# Side-chain replacements in a minibinder against a Puccinia methyltransferase domain protein

The target is a methyltransferase type 11 domain-containing protein from Puccinia, and the sequence used may cover just one domain. Its site comprises a helical surface, a neighboring strand and the surrounding loops.

Target sequence: MSENAQTREKSSSSVDMGQFGPAMAQMPTSEEKIEAPYPLDDAHMSEQLDFYKAATGIQDPEKLKAQIYEIRTEGCKAFPFPCVLFRHPFYQNVRNEIENKTATRKIFIDIGAGMGTDLRQIIYHGWNRNDVLAVEIAPEWKPLGYKLFRDSDRPIPYFIGNVLESKVLDTTTSAQGDVTQVDLHSLEDLNPLKGTARFITLNQLFHFFDEEGQRQLAKRCALLLSNDAGSTIFGMQVGGVQKGVESYHKTFVHSPQVARPYTVSTGPLLESEEDNEMT

Starting minibinder, 67 residues: MKRIDFTDEDELDDDVVEEPRDLAEDFIEALRSRSPDGIEVRLTNYLDDDGEPVGWPITIELRERRR

Co-folded model of the target and the binder:
Amino acid sequence: MSENAQTREKSSSSVDMGQFGPAMAQMPTSEEKIEAPYPLDDAHMSEQLDFYKAATGIQDPEKLKAQIYEIRTEGCKAFPFPCVLFRHPFYQNVRNEIENKTATRKIFIDIGAGMGTDLRQIIYHGWNRNDVLAVEIAPEWKPLGYKLFRDSDRPIPYFIGNVLESKVLDTTTSAQGDVTQVDLHSLEDLNPLKGTARFITLNQLFHFFDEEGQRQLAKRCALLLSNDAGSTIFGMQVGGVQKGVESYHKTFVHSPQVARPYTVSTGPLLESEEDNEMT
Amino acid sequence: MKRIDFTDEDELDDDVVEEPRDLAEDFIEALRSRSPDGIEVRLTNYLDDDGEPVGWPITIELRERRR
Repeated sequence: MSENAQTREKSSSSVDMGQFGPAMAQMPTSEEKIEAPYPLDDAHMSEQLDFYKAATGIQDPEKLKAQIYEIRTEGCKAFPFPCVLFRHPFYQNVRNEIENKTATRKIFIDIGAGMGTDLRQIIYHGWNRNDVLAVEIAPEWKPLGYKLFRDSDRPIPYFIGNVLESKVLDTTTSAQGDVTQVDLHSLEDLNPLKGTARFITLNQLFHFFDEEGQRQLAKRCALLLSNDAGSTIFGMQVGGVQKGVESYHKTFVHSPQVARPYTVSTGPLLESEEDNEMT
Repeated sequence: MKRIDFTDEDELDDDVVEEPRDLAEDFIEALRSRSPDGIEVRLTNYLDDDGEPVGWPITIELRERRR
């Protein structure tokens, strides 16, 4: 019985655990904080030092390192979120799109954005700050990001909510949104963004959901994605090992390998013998 | 560059990359029911230099159908 207090009513009404998998239940609570942040000077941090200096305004490497570790320690005990997007093989296509600017407004959505580090990196590379959107269920990540990056006077758009809820995104219609006049800082739900997202990222997110939750998350991403050719959902996921925080952590720290693309085509009639290279 | 089409299930080790393939099918199904005529849905997973699936990066891209 958990609804007789304001805090307990918020807890019972704000979280639906029916679509989350066992890894979500294994996440440390804020009271179980762990003192084991990743080293600042590893390959990840060395490659990103210029970004962190620009995004935080902290130029002294030792003060910057201390700031990053303090905030990651405060947040990482619950959600260890290194900046991972720059290592994704598709990210060069994002860089190319930034360099080949067009007049059309393009929206970049990060679902499960945490502190918003990846979005700030995209902004650092040239994406318009008002054309990104951080979607995050846990509201505490937003102020931690502003503390880390010291940019509360230049906020990035956040939507605090659960993308799987029908009040957030209505899946019974695919009505096309029009972002020409949308202020991403003031969204009441995600329905104005249907069919408008140029890029959607989900990084290390799916393992928190059971199979039905994963299907529903994919459906919601598809509903948000623009139909324009080149529109893309991408991300770094936990795979190839058992799901869980331990497996995820060990898999993520393995040495890099050179990756080559392979594809699965979904065009239904393009692959038939009668429908060869002319279709 | 022609799309690299390693992509029958026979080319993937189900034990090694089963989760990324399952996620791909979820996205393909969601996009097929919404995608307009003239758009092809492509899933791209990645292989390392030894030909083994890299289970971490996933890309699902909409592309124009060839004419």

All structures and binding effects described here are computed, not measured. Each variant is made from the template, meaning the best design so far, and replacements always refer to the binder.

## T7E/R34M

What does T7E/R34M do to the starting design? Predicted affinity falls. On the binder's helix, Arg34 hydrogen-bonds to target Asn227 and the backbone of Ala222 and Leu225. Methionine rests against target Ala222 and Leu223 but cannot donate such bonds. Glu7 also loses threonine's faint contact with target Tyr262, and the binder shifts, so neither replacement can take the blame alone.

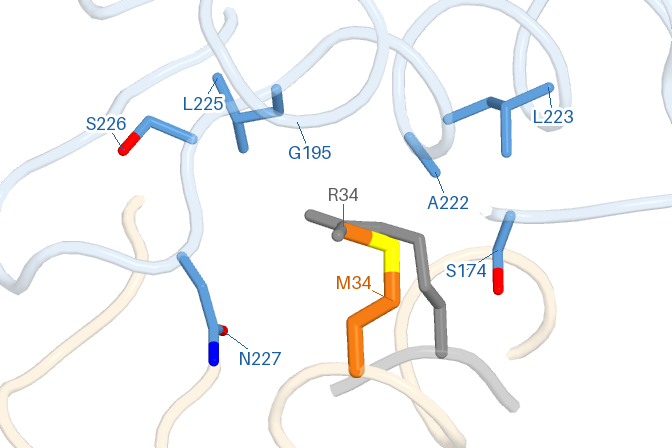
R34M near target Ala222, Leu223, Leu225 and Asn227, with the old side chain gray, the new one orange and target residues blue. In every panel, a dashed line is a polar contact in that particular model; the text counts only contacts that most of the models share.

## R32N/L62W/R65F

How does R32N/L62W/R65F fare? It is predicted to bind far worse, with no reliable placement on the target. Binder Leu62 lies against target Leu225 and Asn227 while its backbone pairs with Gly230 and Ser231. Tryptophan may be too bulky to allow that pairing. Binder Arg32 and Arg65 make little or no contact, which points to position 62 without isolating it.

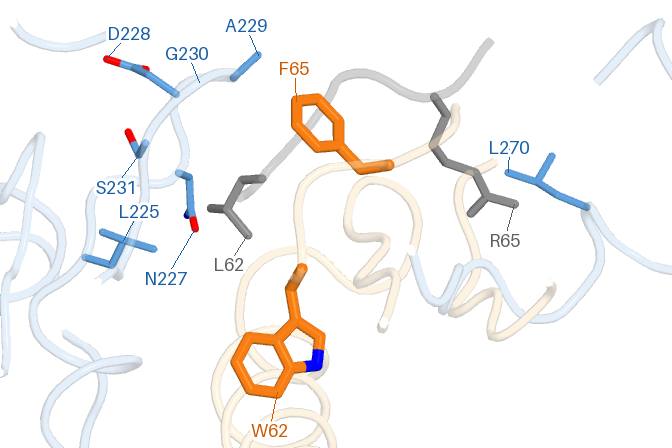
L62W and R65F laid onto the template's pose, near target Leu225, Asn227, Gly230 and Ser231.

## I60N

What follows from I60N alone? Computed binding goes down sharply. Binder Ile60 pairs backbone to backbone with target Ile233, whereas the variant finds no dependable binding position. Asparagine has the same backbone groups, so the side chain evidently matters: branched, nonpolar isoleucine probably holds the strand in a shape suited to pairing.

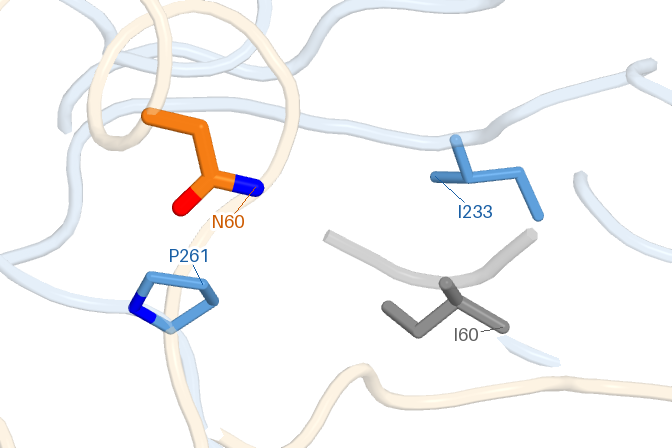
I60N laid onto the template's pose, with target Ile233 and Pro261.

## L47V/I58V/L62P

Where does L47V/I58V/L62P leave the design? It is strongly disfavored by the calculation, which yields no convincing complex. Proline lacks an amide hydrogen and probably disrupts the pairing of binder position 62 with target Gly230 and Ser231. Shortening binder Ile58, which meets target Gln237 and bonds through its backbone to His88 and Gly235, may also contribute. Binder Leu47 only grazes the target.

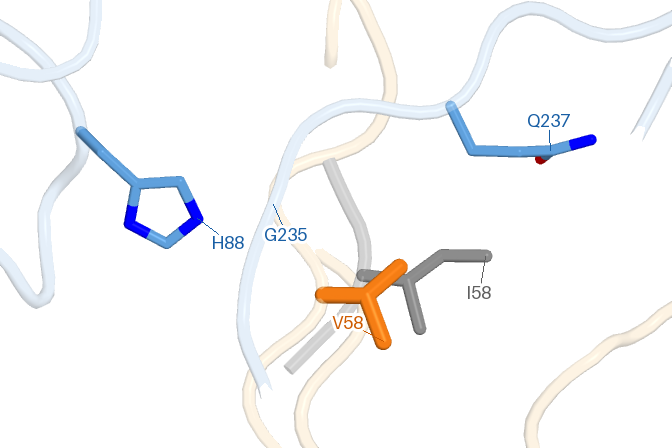
I58V beside target His88, Gly235 and Gln237.

## E61R

What does the charge reversal E61R bring? Predicted affinity rises, and this variant becomes the template. Binder Glu61 lies against target Gly230 and Thr232. Arginine keeps both contacts and also reaches target Phe90, plausibly because its longer side chain can lie along the ring. The binder moves too, giving up helix contacts with target Gln214 and Lys219.

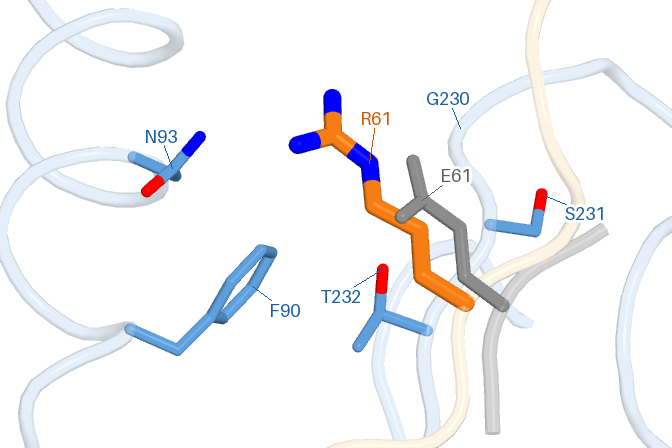
E61R beside target Phe90, Gly230 and Thr232.

## D26Y/F27K/I60F

How does the template respond to D26Y/F27K/I60F? The modelled interaction gets much weaker, and the binder's placement becomes uncertain. Binder Phe27 sits among target Phe206, Ala218, Cys221 and Ile233, a nonpolar patch where burying lysine's charge should be costly. Replacing binder Asp26 beside target Arg215, or enlarging binder Ile60 in the paired strand, could add to the loss.

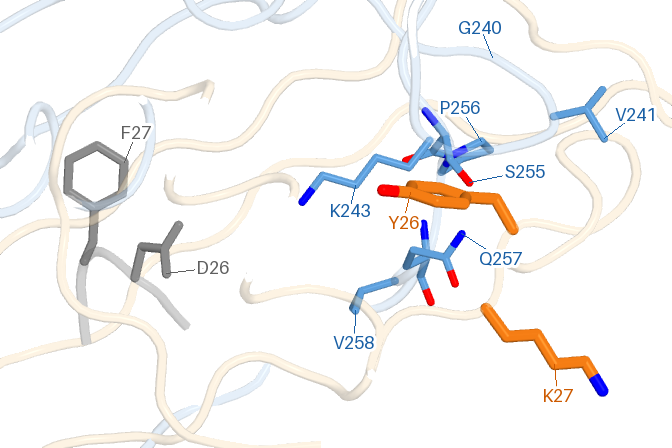
F27K and D26Y laid onto the template's pose, with target Gly240, Val241, Lys243 and Gln257 among the residues drawn.

## I60W/R61M/L62E

What happens when I60W/R61M/L62E changes consecutive strand residues? Predicted affinity falls steeply, and no trustworthy arrangement emerges. In the template, this stretch pairs with target Gly230, Ser231 and Ile233 and reaches Phe90. Glutamate puts a charge where leucine meets target Leu225, and tryptophan may crowd the strand, although the individual effects cannot be separated.

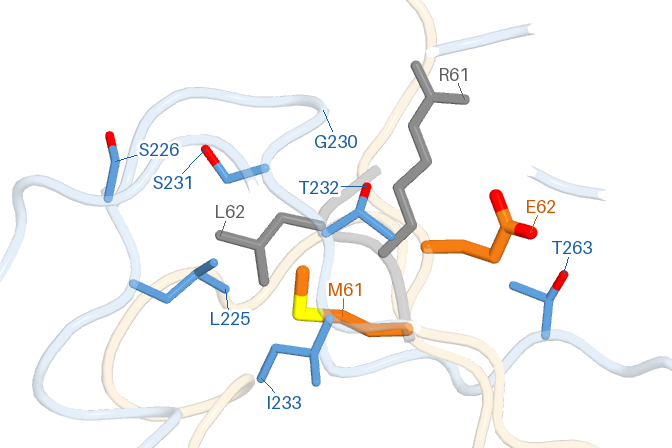
R61M and L62E laid onto the template's pose, near target Leu225 and Gly230 through Ile233.

## R3Q/L47F

How does R3Q/L47F compare with the template? Computed binding stays about level, and the replacements are not kept. Although the binder shifts, neither position holds a lasting target contact before or after, which fits the outcome.

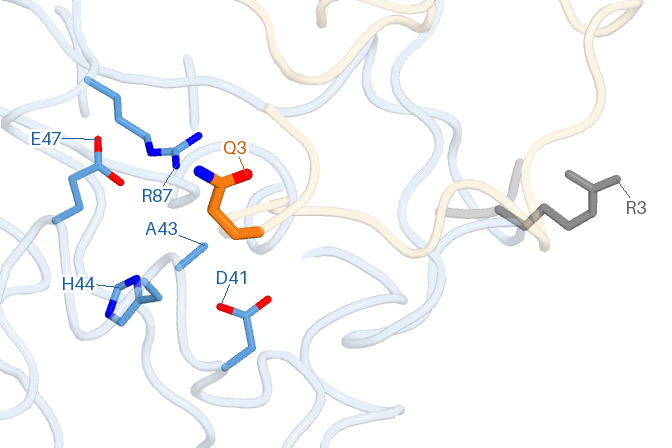
R3Q with the old binder laid onto the new pose, near target Asp41, His44, Glu47 and Arg87.

## R34Y

What is the effect of R34Y? Predicted affinity is essentially unchanged, so arginine stays. Tyrosine gives up the hydrogen bonds to target Ala222, Leu225 and Asn227 and leans on Ala222 instead. Meanwhile, binder Leu23 gains contact with target Gln214, and binder Ala30 with target Ala218 and Lys219. This added packing may offset the lost bonds.

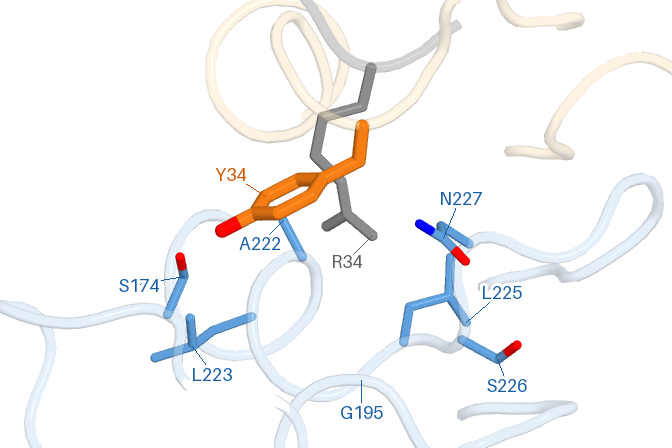
R34Y beside target Ala222, Leu225 and Asn227.

## F6I/P53L/G55A

Which way does F6I/P53L/G55A move the prediction? The modelled interaction gets stronger, and all three replacements are carried forward. Binder Leu53 reaches target Gly239, where proline has no stable contact. Ala55 brushes more of the target, including Val238, and may stiffen the binder strand relative to glycine. Ile6 loses a marginal touch on target Glu246, while binder Tyr46 gains a hydrogen bond to the backbone of target Arg87. The credit belongs to the set.

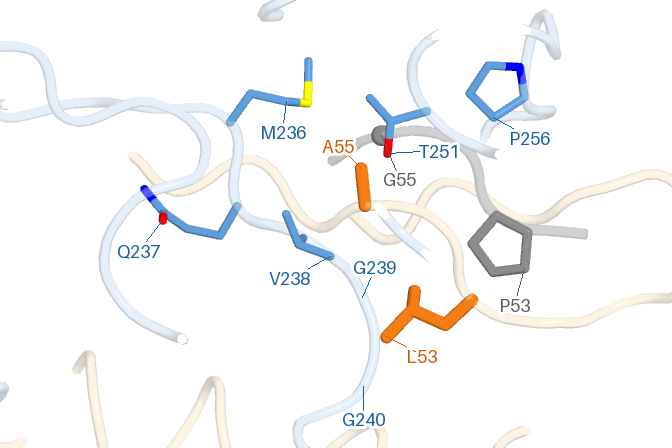
G55A and P53L along target Met236 through Gly240.

## E11G

Does E11G change anything? The variant is predicted to bind about as well as the template, which is retained. Neither residue at this loop position engages the target steadily. Elsewhere, binder Glu19 gains a salt bridge with target Lys243 and binder Leu53 a backbone bond with target Gly240, so extra contacts need not improve the prediction.

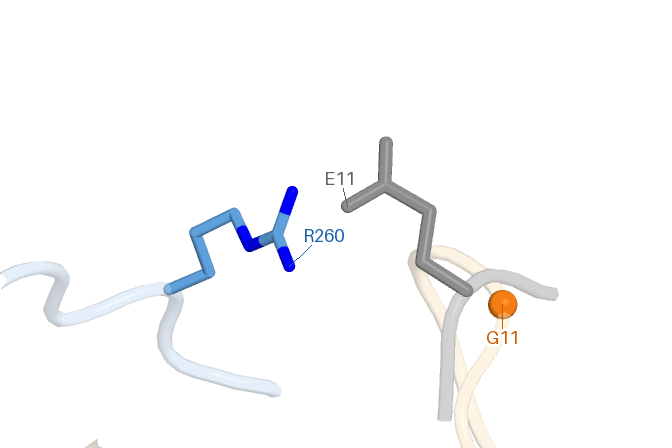
E11G with target Arg260.

## S33E/R61E

What comes of S33E/R61E, which restores the original residue 61? Computed binding holds roughly steady, and the template stands. Binder position 33 stays off the target. Glu61 loses contact with target Phe90 and a hydrogen bond to the Gly230 backbone, but the replacement also removes a positive charge near target Arg198. These effects may cancel, and arginine's earlier advantage seems to depend on context.

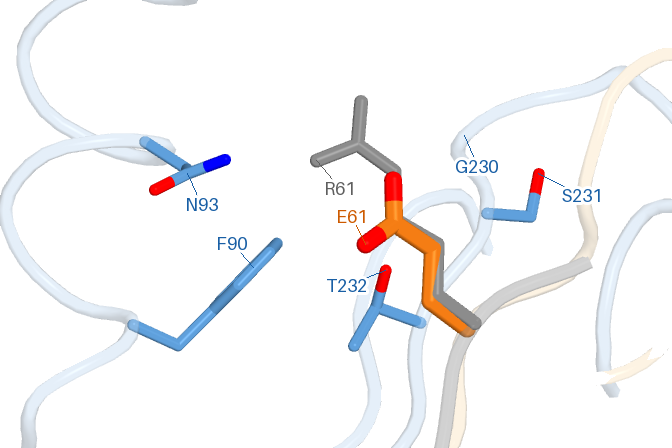
R61E beside target Phe90, Gly230 and Thr232.

## I4V/P57Y

How is I4V/P57Y judged? It is favored by the calculation and becomes the template. Binder Tyr57 keeps proline's contacts with target His88, Pro89 and Met236 and adds Arg87. Position 4 makes no lasting contact either way, so the broad aromatic ring is the likelier contributor, though it is not tested alone. As the binder resettles, its Phe27 gains target Leu202, while its Tyr46 and Leu53 lose contacts.

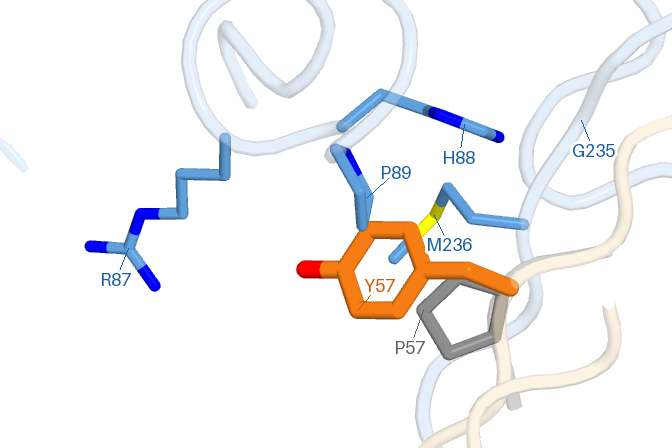
P57Y beside target Arg87, His88, Pro89 and Met236.

## R3Q/D8I

What results from R3Q/D8I? Computed binding goes up, and both replacements are kept. Binder Gln3 loses a glancing contact with target Pro261, while Ile8, unlike aspartate, skims target Tyr262, Thr263 and Val264. The binder shifts and its Leu53 regains target Gly239. Such small contact changes do not clearly explain the gain.

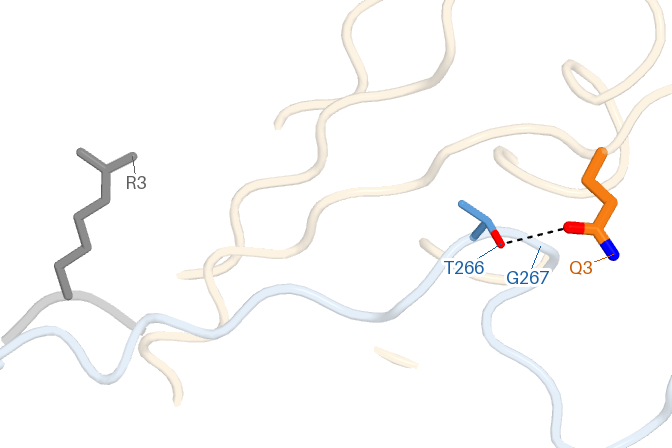
R3Q with the old binder laid onto the new pose, near target Thr266 and Gly267.

## E25A/R34E/L47F

How does E25A/R34E/L47F turn out? It is predicted to bind worse and is set aside. Binder Glu34 loses arginine's hydrogen bonds to target Ala222, Leu225 and Asn227, keeping only a light touch on Asn227. A carboxylate cannot donate to backbone carbonyls and, unlike tyrosine, supplies no substitute packing here, which may explain the drop. Binder Ala25 remains clear of the target and Phe47 just grazes target Gln257, but neither can be ruled out.

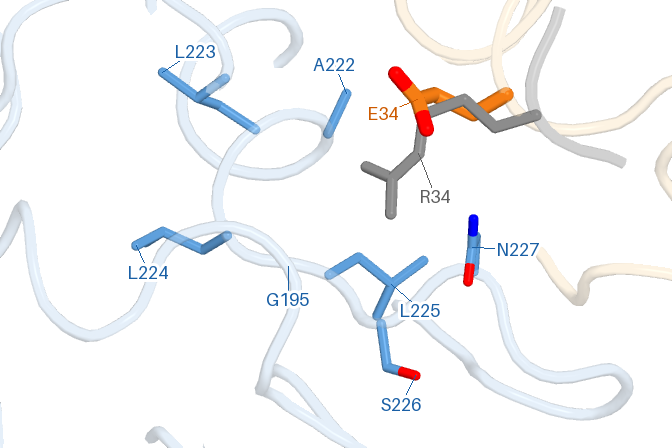
R34E near target Ala222, Leu225 and Asn227.

## F27M/A55Y/R61Y

What does the calculation make of F27M/A55Y/R61Y? The modelled interaction gets weaker, leaving the template in place. Binder Met27 occupies phenylalanine's nonpolar patch but no longer reaches target Leu202. Tyr61 loses target Phe90 and the hydrogen bond to Gly230. Although Tyr55 settles against target Met236, binder Trp56 and Ile58 come away from target Phe206. Looser packing at several places probably outweighs the additions.

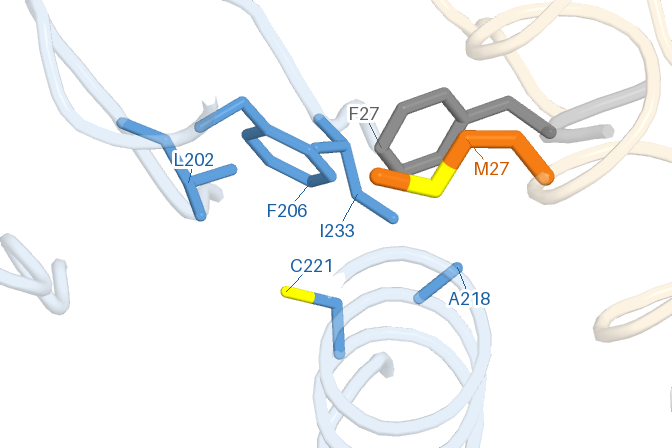
F27M among target Leu202, Phe206, Ala218, Cys221 and Ile233.

## D22R/D37L/Y46E

What is the outcome of D22R/D37L/Y46E? Predicted affinity rises, and the variant becomes the template. Neither original aspartate holds a steady target contact. Binder Arg22 now forms a salt bridge with target Glu211 and a hydrogen bond to Gln214, and binder Leu37 lies against target Asn227 and Asp228. Position 46 is unengaged before and after. Binder Ser35 gains a hydrogen bond to target Asn227 as Arg34 loses its bonds to that residue and Leu225. Charge pairing and added packing are both plausible causes.

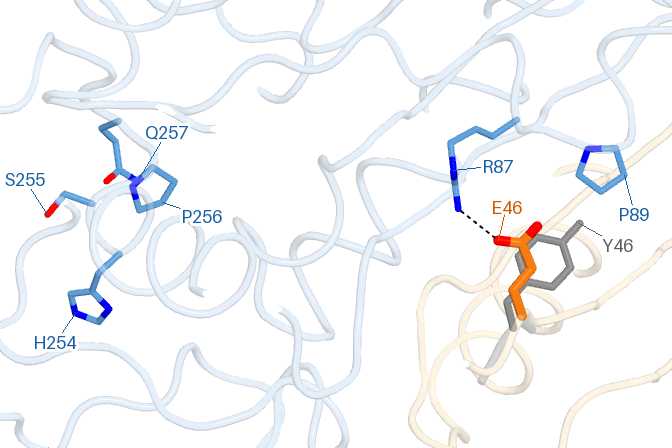
Y46E with target Arg87, Pro89 and His254 through Gln257.

## The resulting design

The best design overall carries R3Q/I4V/F6I/D8I/D22R/D37L/Y46E/P53L/G55A/P57Y/E61R. It is predicted to bind far better than the start, with a confidently modelled interface.

Final sequence: MKQVDITIEDELDDDVVEEPRRLAEDFIEALRSRSPLGIEVRLTNELDDDGELVAWYITIRLRERRR

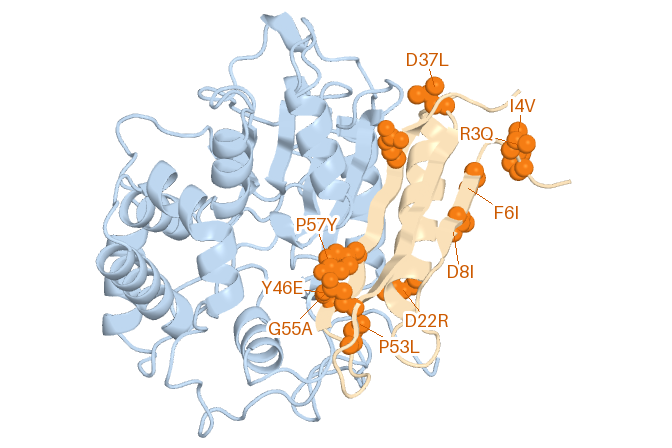
The whole final complex, with the target pale blue, the binder pale orange and side chains that differ from the start as orange spheres.

## What this target wants from a binder

The predictions favor a binder strand, spanning roughly positions 54 to 62, whose backbone pairs along target Gly230 to Gly239. They favor keeping aliphatic side chains at binder Ile58, Ile60 and Leu62. Leu53, Ala55 and Tyr57 suit this stretch, though each arrives with other replacements. Binder Arg61 reaches target Phe90, but glutamate can do about as well in some settings.

On the binder's helix, the calculation prefers aromatic Phe27 in the nonpolar patch around target Phe206, with Leu23 and Leu31 packing nearby. Position 34 accepts either hydrogen-bonding arginine or a tyrosine that packs. At the rim, the favored combination includes a positive residue 22 facing target Glu211 and a leucine at 37.

The clearest thing to avoid is asparagine at binder position 60. Variants with large aromatics at 60, with tryptophan, proline or glutamate at 62, or with lysine at 27 are also strongly disfavored. Those with methionine at 27, or methionine or glutamate at 34, are disfavored less severely. Apart from I60N, all these warnings rest on combined replacements.